User: A proline sits beside a histidine at the start of a helix in my target, a stress-response A/B barrel domain-containing protein from Dictyostelia. How does my 66-residue minibinder meet it?

Target: MSEQSLEHILFMQIKEDTSDTDIKRLTDCMEELKQLPGVLNISFGRNFSDRSGGYNWGYRVLFEKKSDLDFYGPHPIHEKLKAILNEVKSGPPLVCDYLVPKFPFNKY

Starting binder: QTLEIIVSPPITSKVTLDGKDYQVKIYFVEFKDKDDPDKPSKYLEIFFYNLDPNSDDNFIIKIKLN

Computed backbone of the complex, before any changes:
Amino acid sequence: MSEQSLEHILFMQIKEDTSDTDIKRLTDCMEELKQLPGVLNISFGRNFSDRSGGYNWGYRVLFEKKSDLDFYGPHPIHEKLKAILNEVKSGPPLVCDYLVPKFPFNKY
Amino acid sequence: QTLEIIVSPPITSKVTLDGKDYQVKIYFVEFKDKDDPDKPSKYLEIFFYNLDPNSDDNFIIKIKLN
Repeated sequence: MSEQSLEHILFMQIKEDTSDTDIKRLTDCMEELKQLPGVLNISFGRNFSDRSGGYNWGYRVLFEKKSDLDFYGPHPIHEKLKAILNEVKSGPPLVCDYLVPKFPFNKY
Repeated sequence: QTLEIIVSPPITSKVTLDGKDYQVKIYFVEFKDKDDPDKPSKYLEIFFYNLDPNSDDNFIIKIKLN
């Protein structure tokens, strides 16, 4: 239903020696992806939890509705992000997708 | 495995198709193998996003240029 939004969350394994320049390549793509229709917010950050399981970065996209993921997935900026991630990853991510009630001003 | 992807700024427009209004974004996309950079794959990718907030009718047209 159009009354639910999608939380698209990845726990990432990124090489410890990844440069600040390569992190910026990732975040530049994420800033462009924020401009896509249906993308309400994107966050990306270092996982500082002592229960990280080796997943040293978190990535979150909040979509206005579930079908917005289908538009985001094949997008060429997303393909570019994945190519950069492939250069710097140390293992596969964990993906967590779930639906939430819509929040009228959930841009954070 | 050693791909570089180059994406143009989009050309953005609005169109009506079969009574439905879309925001359209058009990208020129190059996929370059870093081991063979003189032979990139080139695509035109056209993204149609339905402006009805209750619609899931979005679609993509992808055209290989070379």

Model: Every structure and outcome here is a computational prediction, with no experiment behind it. That proline, target Pro76, lies against binder Val7, Tyr27, Val29 and Phe47. Binder Tyr27 also hydrogen-bonds to target His75, while binder Phe47, Tyr49 and Asn58 gather around target Phe71. Each mutant is compared with the reference, the best design so far.

User: What does the binder edit F47M do?

Model: It scores about level with the reference and is not kept. On strand 4, Met47 retains phenylalanine's contacts with target His75 and Pro76 but loses Phe71. Among other shifts, the hydrogen bond to His75 passes from binder Tyr27 to Tyr49, which may compensate.

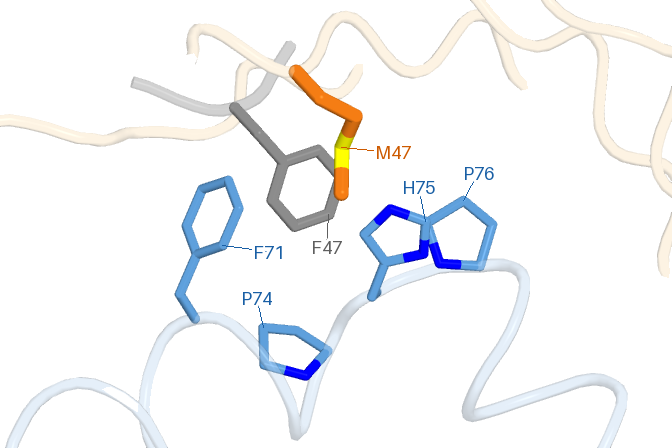
F47M, with the old side chain gray, the new one orange, and target Phe71, Pro74, His75 and Pro76 blue. Dashes in these pictures mark polar contacts in a single prediction; the text counts only contacts that most of the models share.

User: And Y27N, on strand 3?

Model: This mutant is predicted to bind worse. It has no reliable placement on the target, so its contacts are unknown. Asparagine is probably too short to replace tyrosine against target His75 and Pro76.

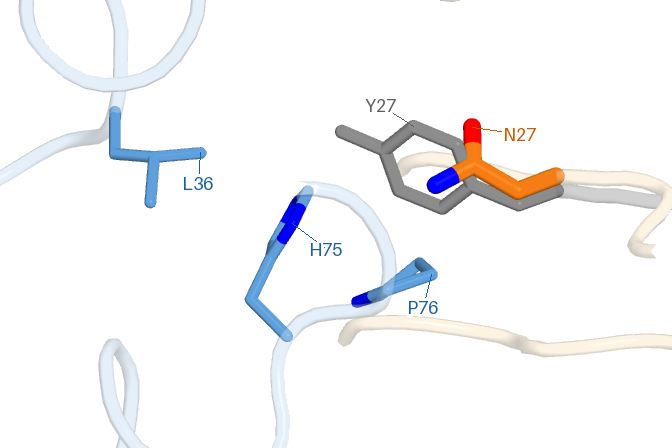
Y27N laid onto the reference pose, near target Leu36, His75 and Pro76.

User: What about Y49L?

Model: It scores below the reference. Tyr49, on binder strand 4, rests against target Pro37 and Phe71, whereas the leucine mutant's position is uncertain. A flat aromatic face may suit those rings better than a branched chain.

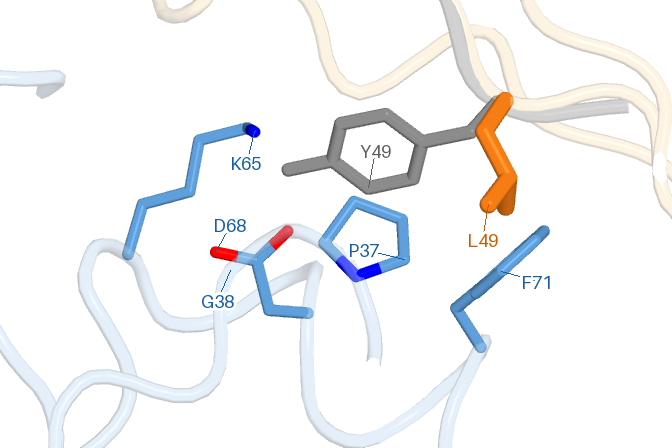
Y49L overlaid on the reference pose, near target Pro37, Lys65 and Phe71.

User: How does F47I fare?

Model: Predicted binding is worse, and the complex cannot be modelled with confidence. Isoleucine is hydrophobic but branches near the backbone, so it may not extend over target His75 and Pro76 as phenylalanine and methionine do.

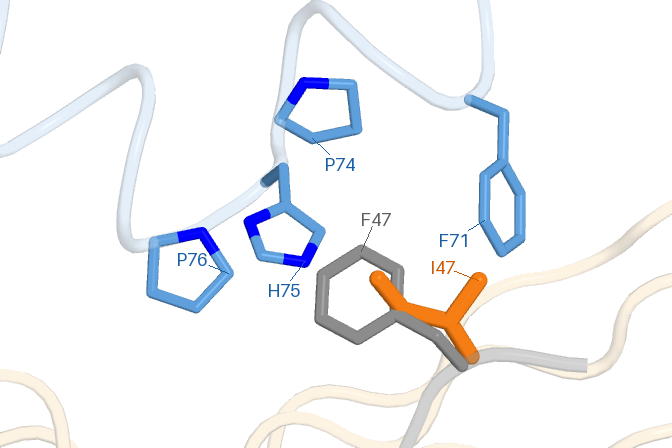
F47I on the reference pose, with target Phe71, Pro74, His75 and Pro76.

User: And its neighbour, with F48D?

Model: That mutant scores below the reference. Binder Phe48 only grazes target Phe71, and the mutant has no dependable pose, so contacts explain little. Aspartate, a poor strand former, might unsettle the binder's sheet.

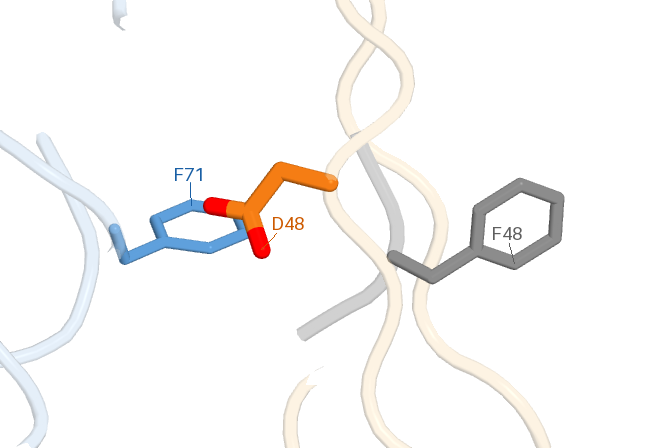
F48D placed on the reference pose, beside target Phe71.

User: What happens with Q23N?

Model: It is predicted to bind worse. Gln23, on binder strand 3, makes only glancing contact with target Pro37, yet the shorter amide leaves the docking uncertain. The contacts do not say why.

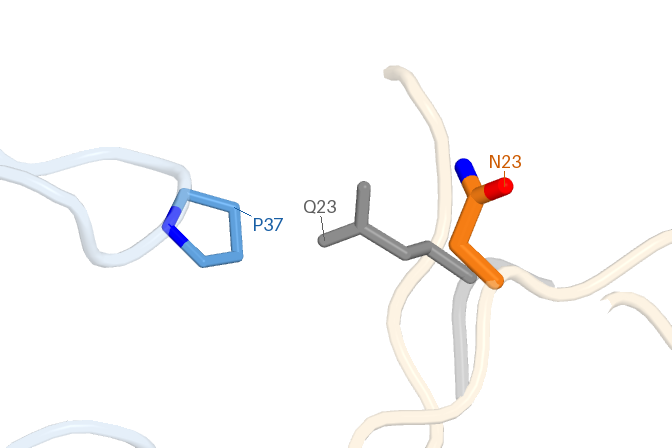
Q23N laid onto the reference pose, beside target Pro37.

User: How about Y27M?

Model: It scores below the reference, with no trustworthy arrangement to inspect. Methionine offers neither tyrosine's ring against target Pro76 nor its hydroxyl for His75, and either loss could matter.

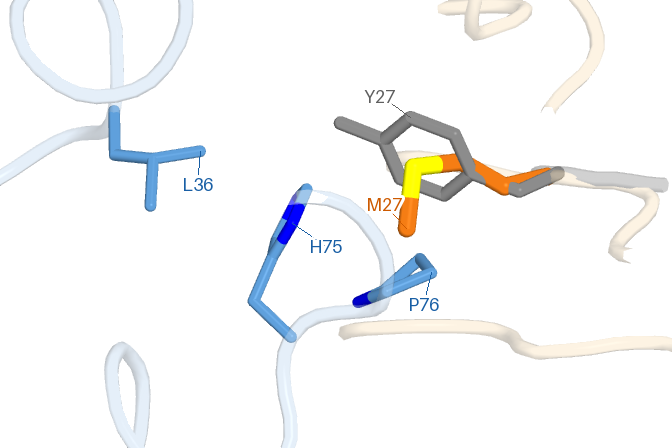
Y27M on the reference pose, with target Leu36, His75 and Pro76.

User: And Y27Q?

Model: This mutant is also predicted to bind worse, and its placement is unresolved. Glutamine can form hydrogen bonds, so that ability alone seems insufficient beside target His75.

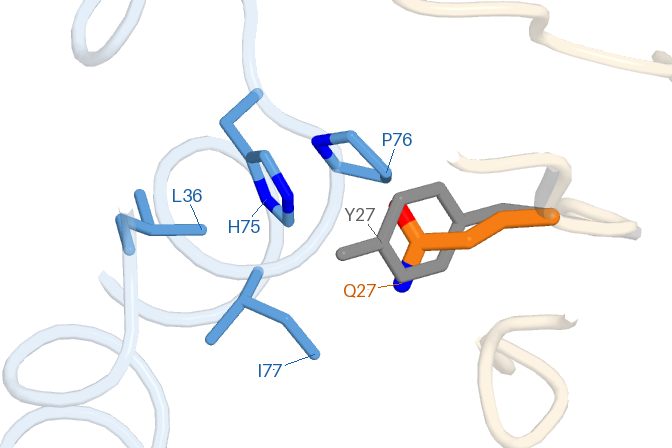
Y27Q overlaid on the reference pose, near target Leu36, His75, Pro76 and Ile77.

User: What does F47N give?

Model: A score below the reference, and no convincing model of the complex. A short polar amide is plausibly poor cover for the rings of target Phe71, His75 and Pro76.

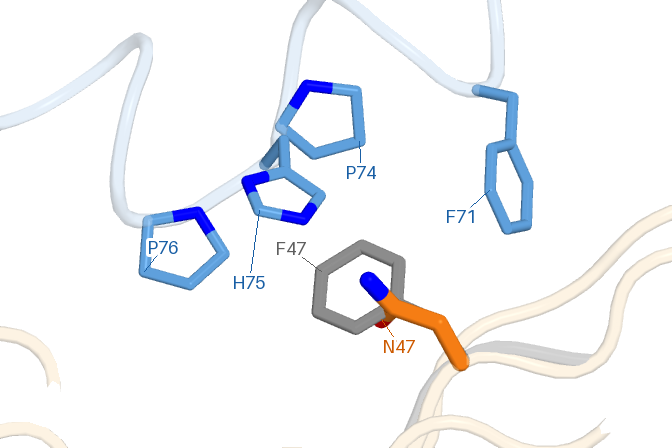
F47N on the reference pose, beside target Phe71, Pro74, His75 and Pro76.

User: And F47W?

Model: It is predicted to bind better and becomes the reference. Trp47 keeps target Phe71, His75 and Pro76 and adds Pro74, which binder Ile60 gives up. The broader ring probably covers this patch more fully.

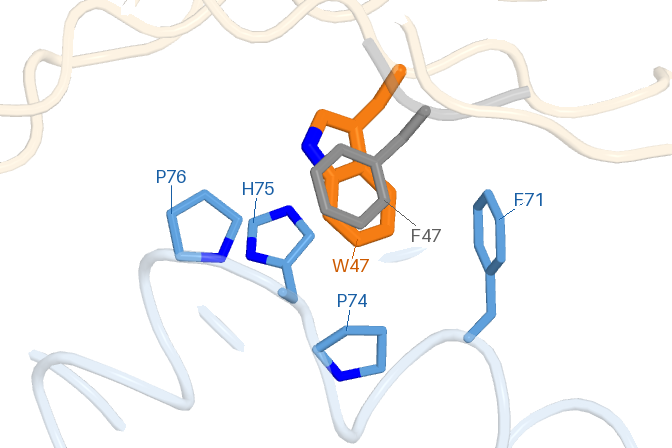
F47W with target Phe71, Pro74, His75 and Pro76.

User: What about Y27W?

Model: It scores below the new reference. Where tyrosine fits against target His75 and Pro76, tryptophan yields no reliable pose. Alongside the other edits here, this suggests a need for tyrosine's particular size and hydroxyl, beyond being aromatic.

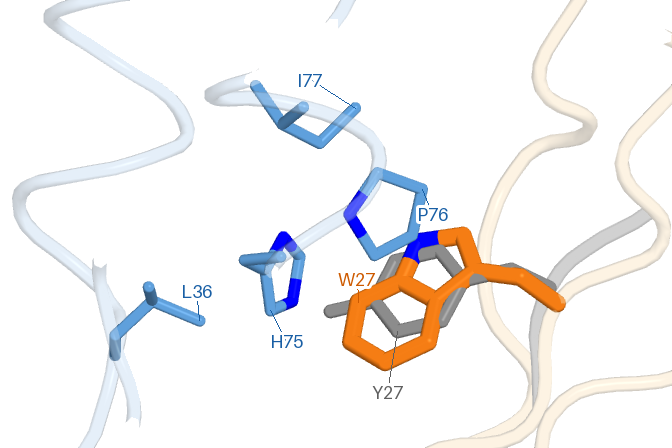
Y27W with target Leu36, His75, Pro76 and Ile77.

User: How does I5V do, on strand 1?

Model: This mutant scores above the reference, so Val5 is carried forward with Trp47. Valine still touches target Glu79 and Lys80 but lets go of Ala83, and binder Asp56 gains a salt bridge to target Lys65. The smaller side chain may let the sheet settle differently against the helix.

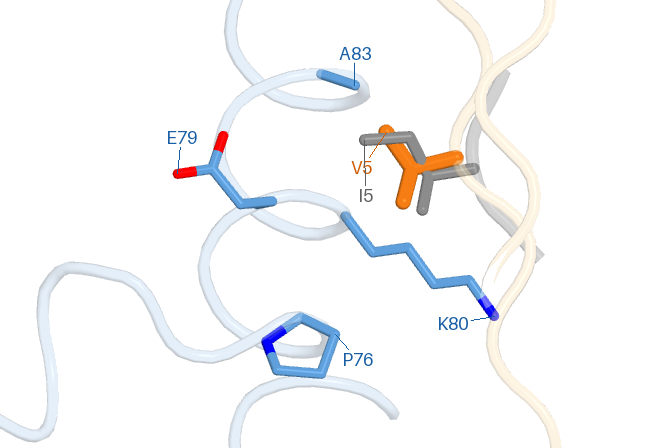
I5V with target Pro76, Glu79, Lys80 and Ala83.

User: And I60S, on strand 5?

Model: Predicted binding is worse, so Ile60 stays. In the reference it leans on target Phe71, while serine makes no consistent contact. Binder Val5 and Tyr27 pick up target Ala83 and Ile77 respectively, apparently too little to offset the lost hydrophobic cover.

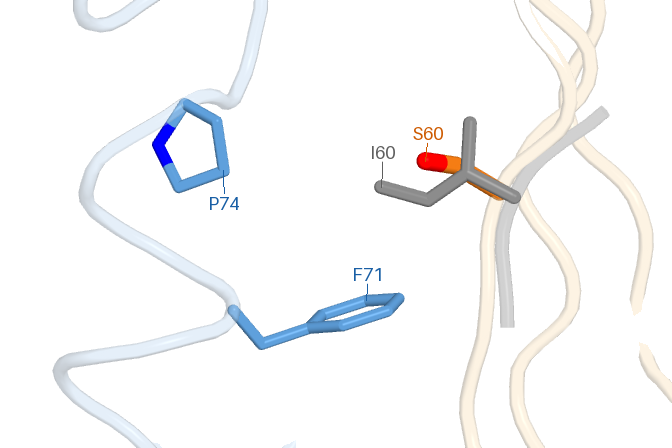
I60S with target Phe71 and Pro74.

User: What does E45T do?

Model: It scores far below the reference. Glu45, on binder strand 4, lies against target Pro76, which threonine scarcely reaches. Binder Asp56 also loses its hydrogen bond to target Ser67, while binder Val5 gains target Ala83. Glutamate's longer carbon chain may help enclose the proline.

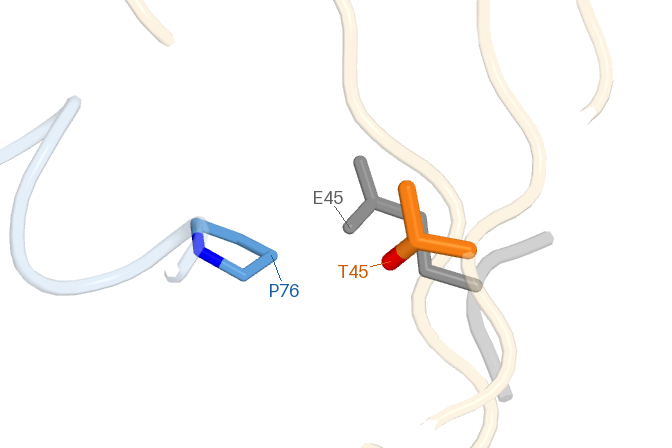
E45T with target Pro76.

User: How about F31Y?

Model: This mutant is predicted to bind far better and becomes the reference. Either ring, on strand 3, contacts target Glu79, and the salt bridge from binder Asp56 to target Lys65 disappears, so the contacts do not explain the gain. The hydroxyl may suit the polar surroundings of Glu79, though no hydrogen bond to it appears.

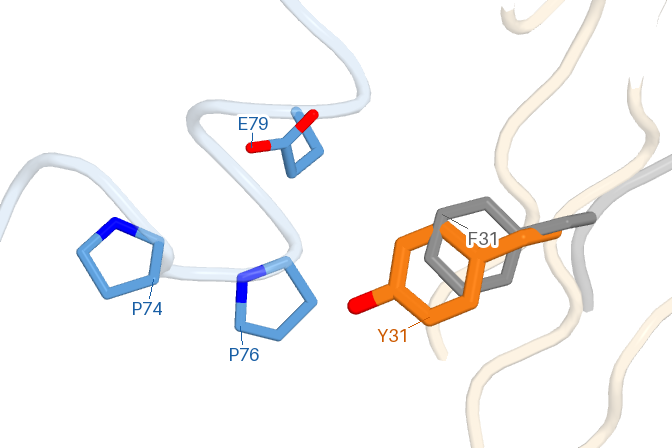
F31Y with target Pro74, Pro76 and Glu79.

User: And V5Y?

Model: It scores far below the reference and is dropped. Tyr5 reaches target Ala83 as well as Glu79 and Lys80, but binder Tyr31 loses its contact with Glu79. The bulky ring likely crowds its neighbour, consistent with valine outscoring isoleucine here.

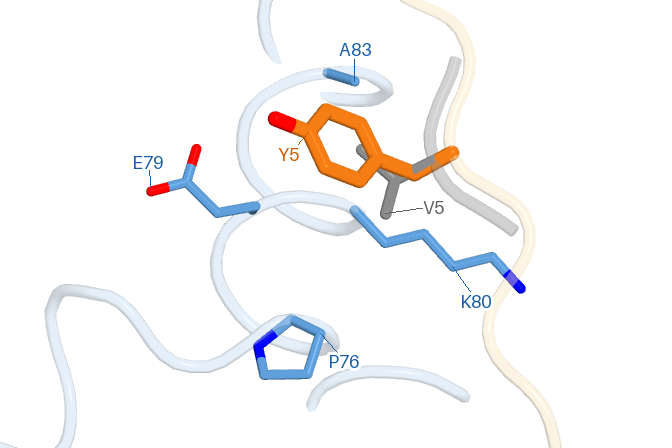
V5Y with target Pro76, Glu79, Lys80 and Ala83.

User: Which design is best overall?

Model: The one carrying F47W, I5V and F31Y, which scores far above the start and has a confidently predicted interface.

Final binder: QTLEVIVSPPITSKVTLDGKDYQVKIYFVEYKDKDDPDKPSKYLEIWFYNLDPNSDDNFIIKIKLN

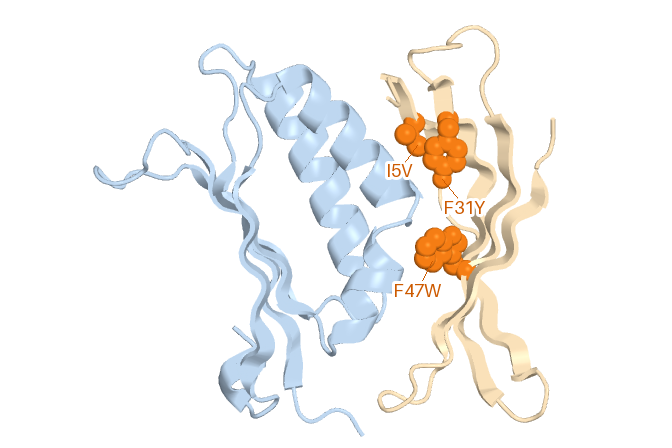
The whole final complex, with the target pale blue, the binder pale orange, and Val5, Tyr31 and Trp47 as orange spheres.

User: So what does this target want from a binder?

Model: The predictions favor a sheet that lays aromatic side chains over target Phe71, Pro74, His75 and Pro76. On the binder, that means a broad tryptophan at 47, a tyrosine at 27 to hydrogen-bond with target His75, and a tyrosine at 49 spanning target Pro37 and Phe71. Around these, they favor hydrophobic Ile60 against target Phe71, the reach of Glu45 toward target Pro76, and small Val5 alongside Tyr31 at target Glu79.

They disfavor bulk at binder position 5, short polar residues at 45, 47 or 60, branched aliphatic residues at 47 or 49, and every replacement tried for Tyr27. They also favor keeping binder Gln23 and Phe48, so a residue that hardly meets the target is not necessarily free to change.